Scientist: How does a small helical binder grip a surface where acidic and basic side chains lie among exposed tryptophans? The target is a DUF7668 domain-containing protein from Pseudomonadota.

Its sequence is: MERLPLSATDDQLIEFADRWAALMEQENYEGAFAFTGHVPEMKWSPSLVRDVIKAYDRRDPAQRVTVYGEPTDITQRKEVSRWARNRRGEIAEIWYDLNIDGLASDLTATFVVVETDAGLEIKLNEIHVM

The starting binder is: MRRRHRPYDAVRAARKRVRSGELTEREVLAVARDFLEDLAELVRRGEASPDEAADLFMRFLERARRYYPEYFDR

A model of the two together, with the target as the first chain:
Amino acid sequence: MERLPLSATDDQLIEFADRWAALMEQENYEGAFAFTGHVPEMKWSPSLVRDVIKAYDRRDPAQRVTVYGEPTDITQRKEVSRWARNRRGEIAEIWYDLNIDGLASDLTATFVVVETDAGLEIKLNEIHVM
Amino acid sequence: MRRRHRPYDAVRAARKRVRSGELTEREVLAVARDFLEDLAELVRRGEASPDEAADLFMRFLERARRYYPEYFDR
């Protein structure tokens, strides 16, 4: 699992999520799973990460995340929401709208950013319809 | 032709507020109340269904409970 510098900008946090999305696009679910931490409540596994994407439209089992998607407008959000450090050491959340099969979707991945002595730890939180 | 969910900004705002710093029970309640009011407005404008709003509110409460179980598990 890669940690980012404590000084990481919003753009650098989003670039981390872009790298996760690229692994998802390759259908490298083991690699995508290993790339991030995981919030404990979700019980993520490589198979669960895959199954969430494949469940988006059960009629299309070949569907997958793509880094690129159309239309390329501002409604496909990639944003960082920052807050005062909380009881879990969390300081921010990345909101990363997913593209499926080259098209913008209403599926969003969120990542929680945890401040540690060794740097920022990025944990996969949820993948849900927004 | 996938549509965007209209409550996105309200959900994001509520999640930011409940995760920020350390909240008292009254402050957690205030976040929940404000979020419910936002959801009610979306329903009134036809931008969310009542069932969707109820589901979003219940999911918010489940998330808030993760951070402040002492306010929910009495």

Colleague: It has to cover nonpolar surface while accommodating the nearby charges. All structures and binding effects here are computed, not measured. Each mutant changes the binder and is compared with the template, the best design so far.

Scientist: I'd welcome your opinion on whether Leu56 to His pushes affinity up or down.

Colleague: Down, by prediction. Leu56, in helix 3, has no steady contact with the target, and the mutant cannot be placed reliably. Contacts don't explain this, though a polar ring might disturb the binder's own packing.

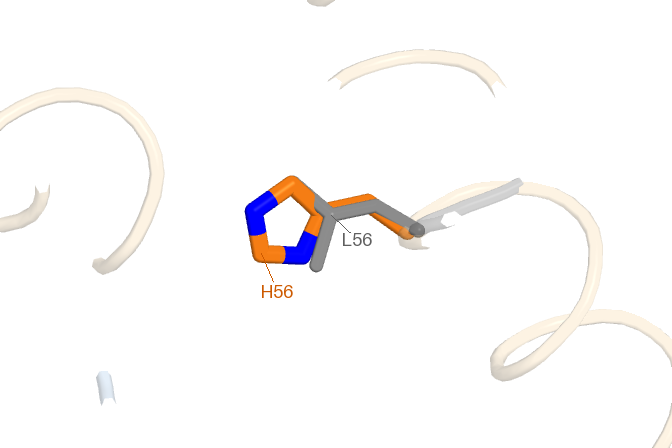
Leu56 to His on the template's pose, old side chain gray and new orange, with no target residues (blue in other close-ups) near enough to draw. In every panel, a dashed line is a polar contact in that particular model; a bond that most other predictions lack is treated as absent in the text.

Scientist: Is the Lys16 to Glu mutant worth pursuing?

Colleague: No, it is predicted to bind worse. Lys16, in helix 1, lies against target Trp83, whereas the mutant's placement is uncertain. An aromatic face probably prefers lysine's long, positive side chain to a carboxylate.

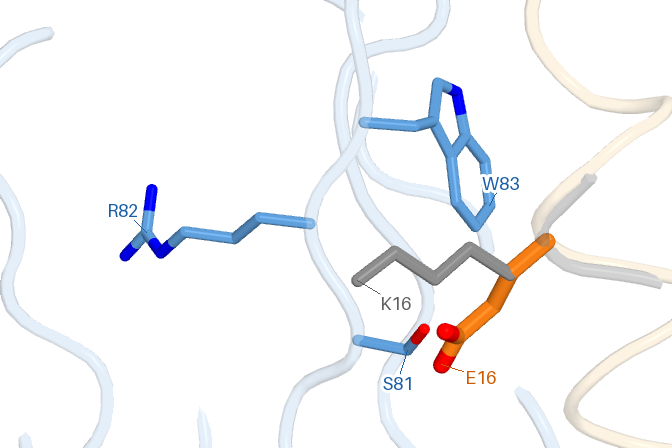
Lys16 to Glu on the template's pose, with target Ser81, Arg82 and Trp83.

Scientist: If we change Arg19 to Lys, do we lose affinity?

Colleague: No, we gain predicted affinity, and this becomes the template. Like arginine, this helix 1 lysine rests on target Trp83, pairs with target Glu93 and hydrogen-bonds through its backbone to target Asn86. Binder Leu56 now also meets target Met130. The slimmer tip may fit better, but the unchanged local contacts leave the cause open.

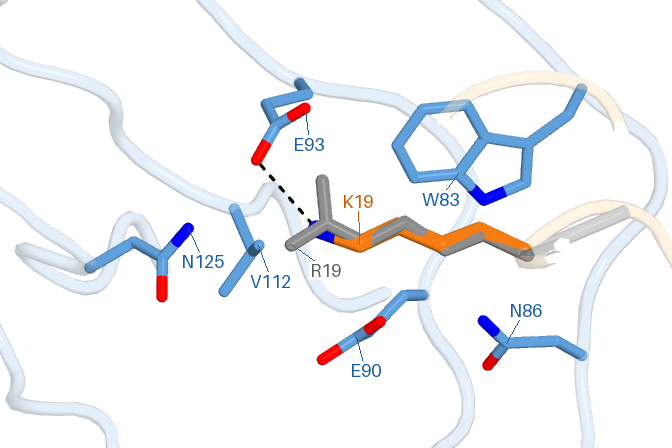
Arg19 to Lys, with target Trp83, Asn86 and Glu93.

Scientist: Quick question: does Glu22 to Gln improve binding?

Colleague: No, modelled binding is far worse. Glu22, in a loop, forms a salt bridge with target Arg87, and glutamine leaves no dependable binding arrangement. Their shapes are similar, so the charge is probably what matters.

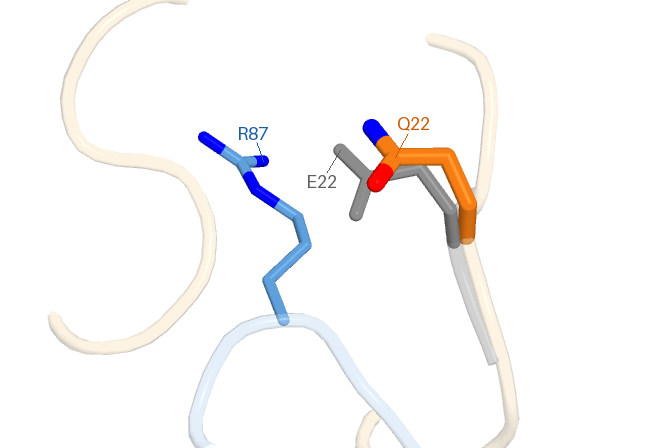
Glu22 to Gln, with target Arg87.

Scientist: Which way does Tyr8 to Glu push affinity?

Colleague: Sharply down, in the prediction. Tyr8, in helix 1, nestles against target Arg77, Trp95 and Met130, while the mutant has no convincing fit. Glutamate removes the ring and may be repelled by target Glu79 and Asp97.

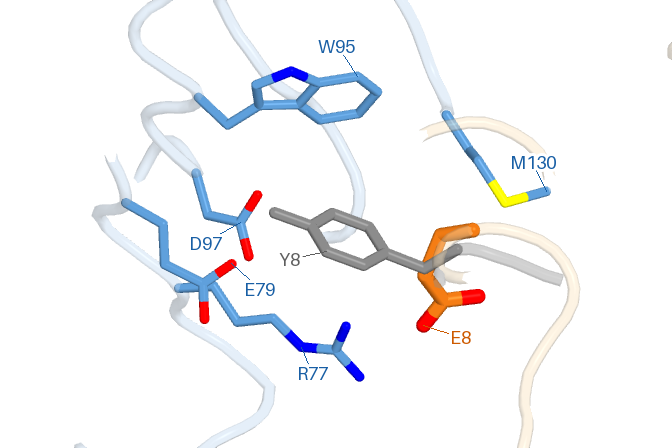
Tyr8 to Glu on the template's pose, with target Arg77, Glu79, Trp95, Asp97 and Met130.

Scientist: Is Arg59 to Met worth pursuing?

Colleague: Not for binding, which is computed to be about the same, so the template stays. Arg59, in helix 3, only grazes target Val129 and Met130, and methionine makes no lasting contact. The binder shifts, with gains and losses that may cancel: for example, its Lys16 gains a hydrogen bond to target Ser81, while its Tyr8 leaves target Arg77.

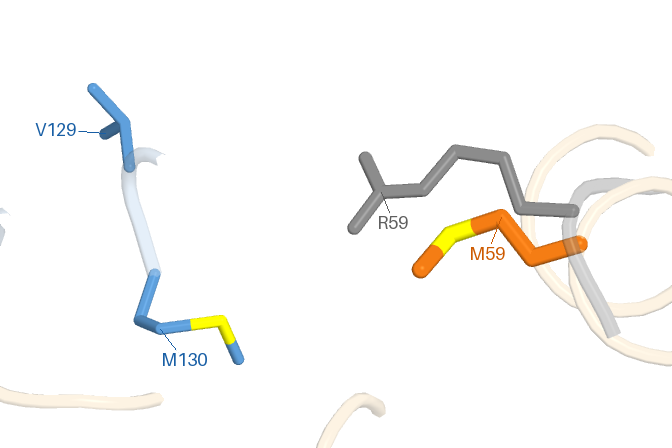
Arg59 to Met, with target Val129 and Met130.

Scientist: If we change Arg12 to Leu, do we lose affinity?

Colleague: Yes, predicted affinity falls steeply. From helix 1, Arg12 lies against the target's Glu79 and Trp95, forms a salt bridge with that glutamate and hydrogen-bonds to the backbone of target Val80. Leucine's side chain offers no polar bonding, which may be why no trustworthy complex emerges.

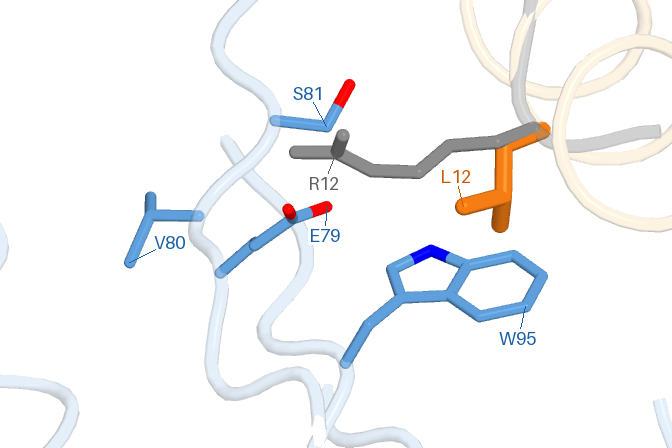
Arg12 to Leu on the template's pose, with target Glu79, Val80 and Trp95.

Scientist: Does Pro7 to Trp make the binder bind better?

Colleague: Yes, predicted binding rises greatly, and Trp7 joins Lys19 in the template. Either residue, early in helix 1, touches target Met130, but the broad indole plausibly covers it better. Binder Arg2 gains a backbone hydrogen bond with target Ala104, and binder Arg59 settles against target His128. Some contacts go, including binder Arg66's salt bridge to target Glu126.

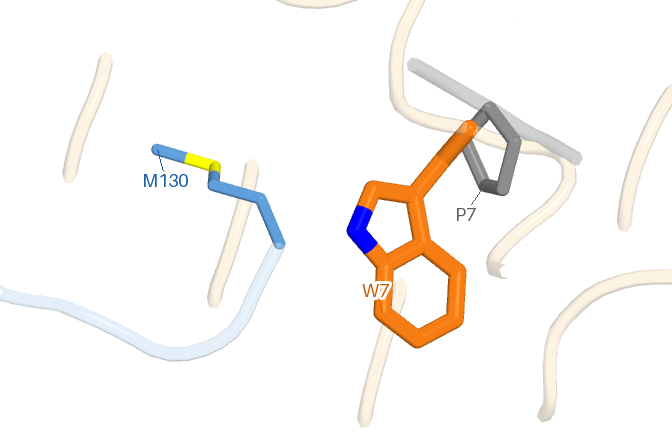
Pro7 to Trp, with target Met130.

Scientist: Would you expect His5 to Asp to move affinity up or down?

Colleague: Down, as modelled. His5, in the opening loop, touches and hydrogen-bonds to target Asp106. Aspartate pairs with target Arg77 instead, perhaps pushed away by like charge. Binder Arg66 regains its salt bridge, but the new Arg2 and Arg59 contacts disappear, along with binder Arg15's hydrogen bond to target Thr110.

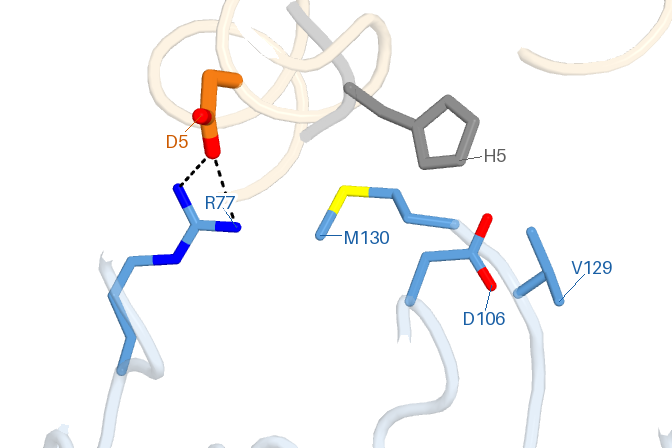
His5 to Asp, with target Arg77 and Asp106.

Scientist: Is the Tyr67 to Gly mutant worth following up?

Colleague: No, it is expected to bind far worse. Tyr67 ends helix 3, lying against target Arg88 and Glu90 and hydrogen-bonding to the latter, while its backbone bonds to target Arg87. With glycine the binder's position is doubtful, presumably because the side chain is gone and the backbone loosens.

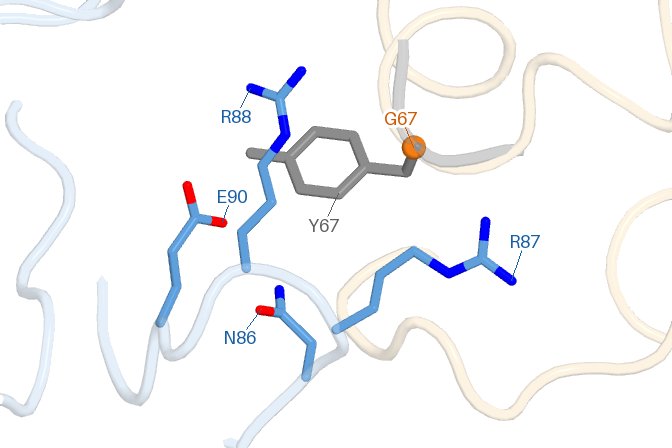
Tyr67 to Gly on the template's pose, with target Arg87, Arg88 and Glu90.

Scientist: Does Tyr68 to Gln cost us affinity?

Colleague: Yes, computed affinity drops a long way. Tyr68, in the closing loop, leans on target Arg87, and the mutant finds no clear seat. Glutamine probably cannot replace a flat ring against arginine.

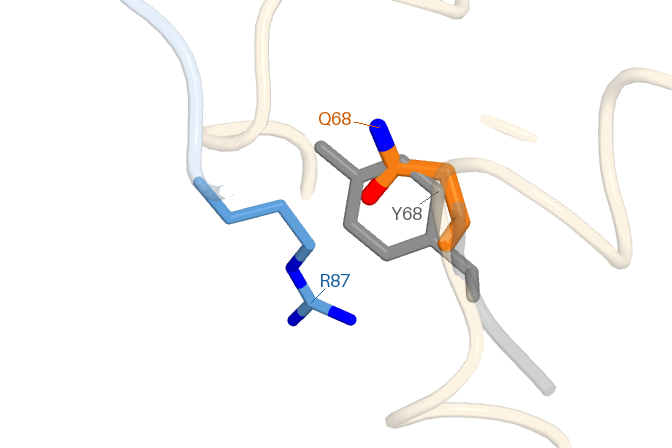
Tyr68 to Gln on the template's pose, with target Arg87.

Scientist: Does His5 to Met improve binding?

Colleague: No, predicted binding is far worse. Methionine gives up histidine's hold on target Asp106 and merely brushes target Arg77 and Met130. Binder Arg2, Arg15 and Arg59 lose the same contacts as with aspartate. Both mutations suggest that histidine's hydrogen bond helps position this loop.

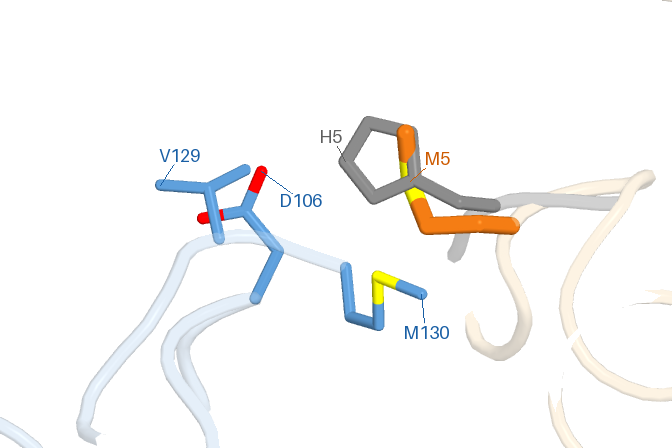
His5 to Met, with target Asp106, Val129 and Met130.

Scientist: What's your view on Ala40 to Ile: affinity up or down?

Colleague: Neither direction, the prediction suggests, so alanine stays. Neither residue keeps contact with the target from helix 2. Binder His5 gains a backbone hydrogen bond with target Met130, without evident benefit.

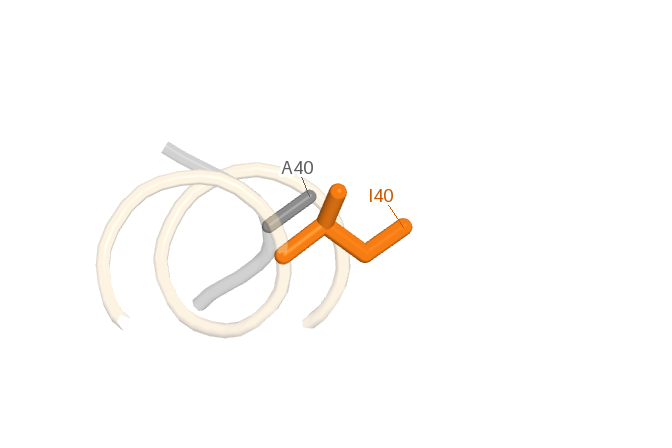
Ala40 to Ile, with no target residue near enough to draw.

Scientist: Is Tyr8 to Arg worth pursuing?

Colleague: Yes, it is predicted to bind better, and it becomes the template. Arginine keeps tyrosine's packing against target Trp95 and Met130 and adds salt bridges to target Glu79 and Asp97. These apparently outweigh the like charge of nearby target Arg77, which also fits glutamate's poor showing here. Binder Arg4 gains contacts with target Asp97 and Ser105, and binder Arg2 trades target Ala104 for the backbone of target Tyr56.

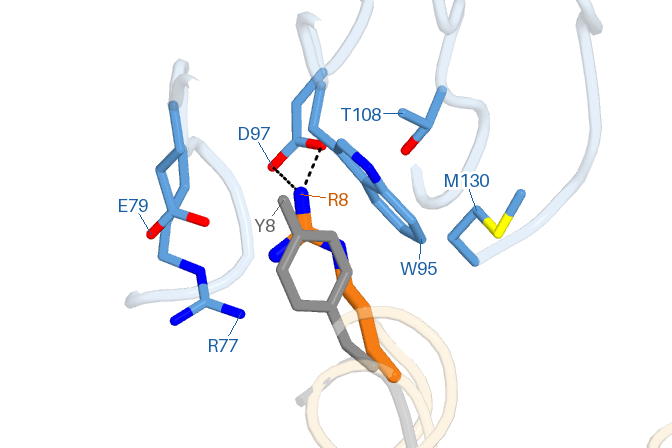
Tyr8 to Arg, with target Arg77, Glu79, Trp95, Asp97 and Met130.

Scientist: If we change Arg12 to Tyr, do we lose affinity?

Colleague: Yes, modelled affinity falls heavily. In this template Arg12 still engages target Glu79 and Trp95, and hydrogen-bonds to target Ser81. The mutant's binding geometry is unresolved. As with leucine, nonpolar bulk seems no substitute for a long, positive side chain.

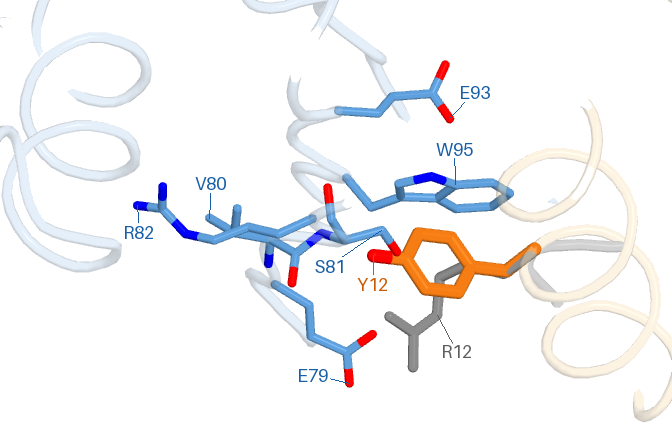
Arg12 to Tyr on the template's pose, with target Glu79, Ser81 and Trp95.

Scientist: Quick question: does Pro69 to Tyr strengthen binding?

Colleague: No, computed binding is far weaker. Pro69, in the closing loop, only skims target Arg87, yet the mutant cannot be positioned with confidence. That contact explains little; proline's rigidity may hold its neighbours in place.

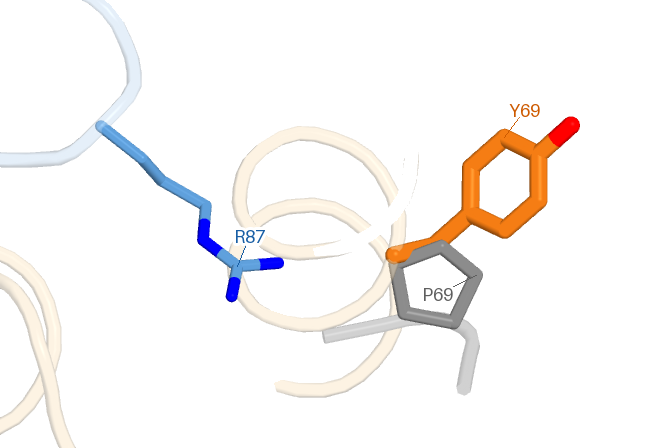
Pro69 to Tyr on the template's pose, with target Arg87.

Scientist: Does Arg66 to Lys push affinity up or down?

Colleague: Predicted affinity hardly moves, so arginine stays. Both residues reach from helix 3 to lie against target Glu41, and lysine adds a hydrogen bond from its backbone to target Arg88. Either long, basic side chain seems to serve.

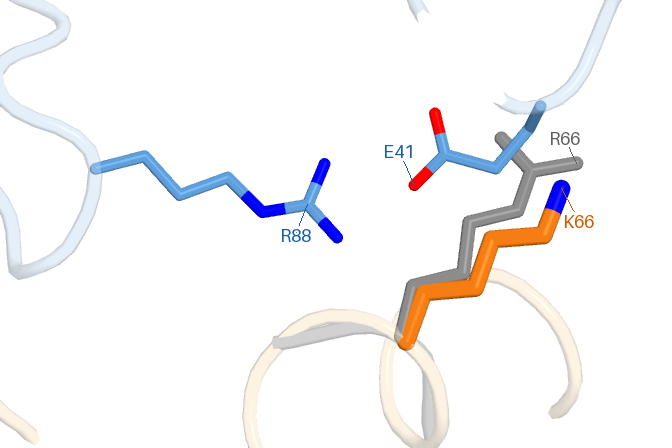
Arg66 to Lys, with target Glu41 and Arg88.

Scientist: Which design ranks best overall?

Colleague: The one carrying Arg19 to Lys, Pro7 to Trp and Tyr8 to Arg. It is predicted to bind far better than the start, with a confidently modelled interface.

Its sequence is: MRRRHRWRDAVRAARKRVKSGELTEREVLAVARDFLEDLAELVRRGEASPDEAADLFMRFLERARRYYPEYFDR

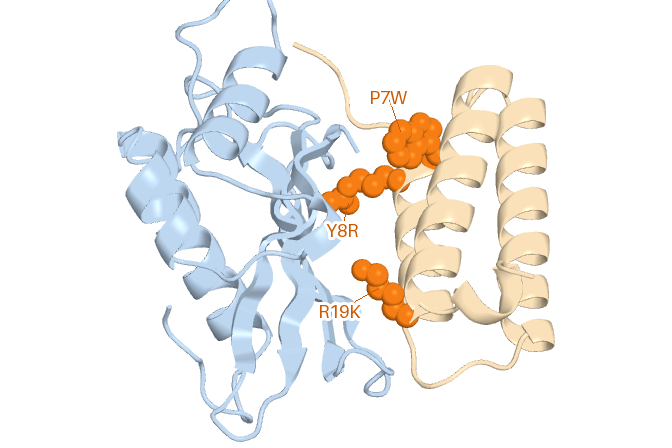
The final complex, target pale blue and binder pale orange, with side chains that differ from the start as orange spheres.

Scientist: So what does this target want from a binder?

Colleague: The predictions favor long, positive side chains along helix 1. Binder Arg8 and Arg12 lie on target Trp95 while reaching acidic partners, and binder Lys16 and Lys19 cover target Trp83. A large aromatic at binder position 7 suits target Met130, and histidine at 5 suits target Asp106. Around target Arg87 and Arg88, the preference shifts to an acid at binder position 22, aromatic rings at 67 and 68, and proline at 69.

They disfavor acids at binder positions 5, 8 and 16, methionine at 5, uncharged replacements at 12 or 22, and losing the rings at 67 or 68. Binder positions 40, 59 and 66 tolerate the mutations tried without gaining from them. Sparse contact doesn't make a position free to change, though: replacing binder Leu56 or Pro69 lowers predicted binding.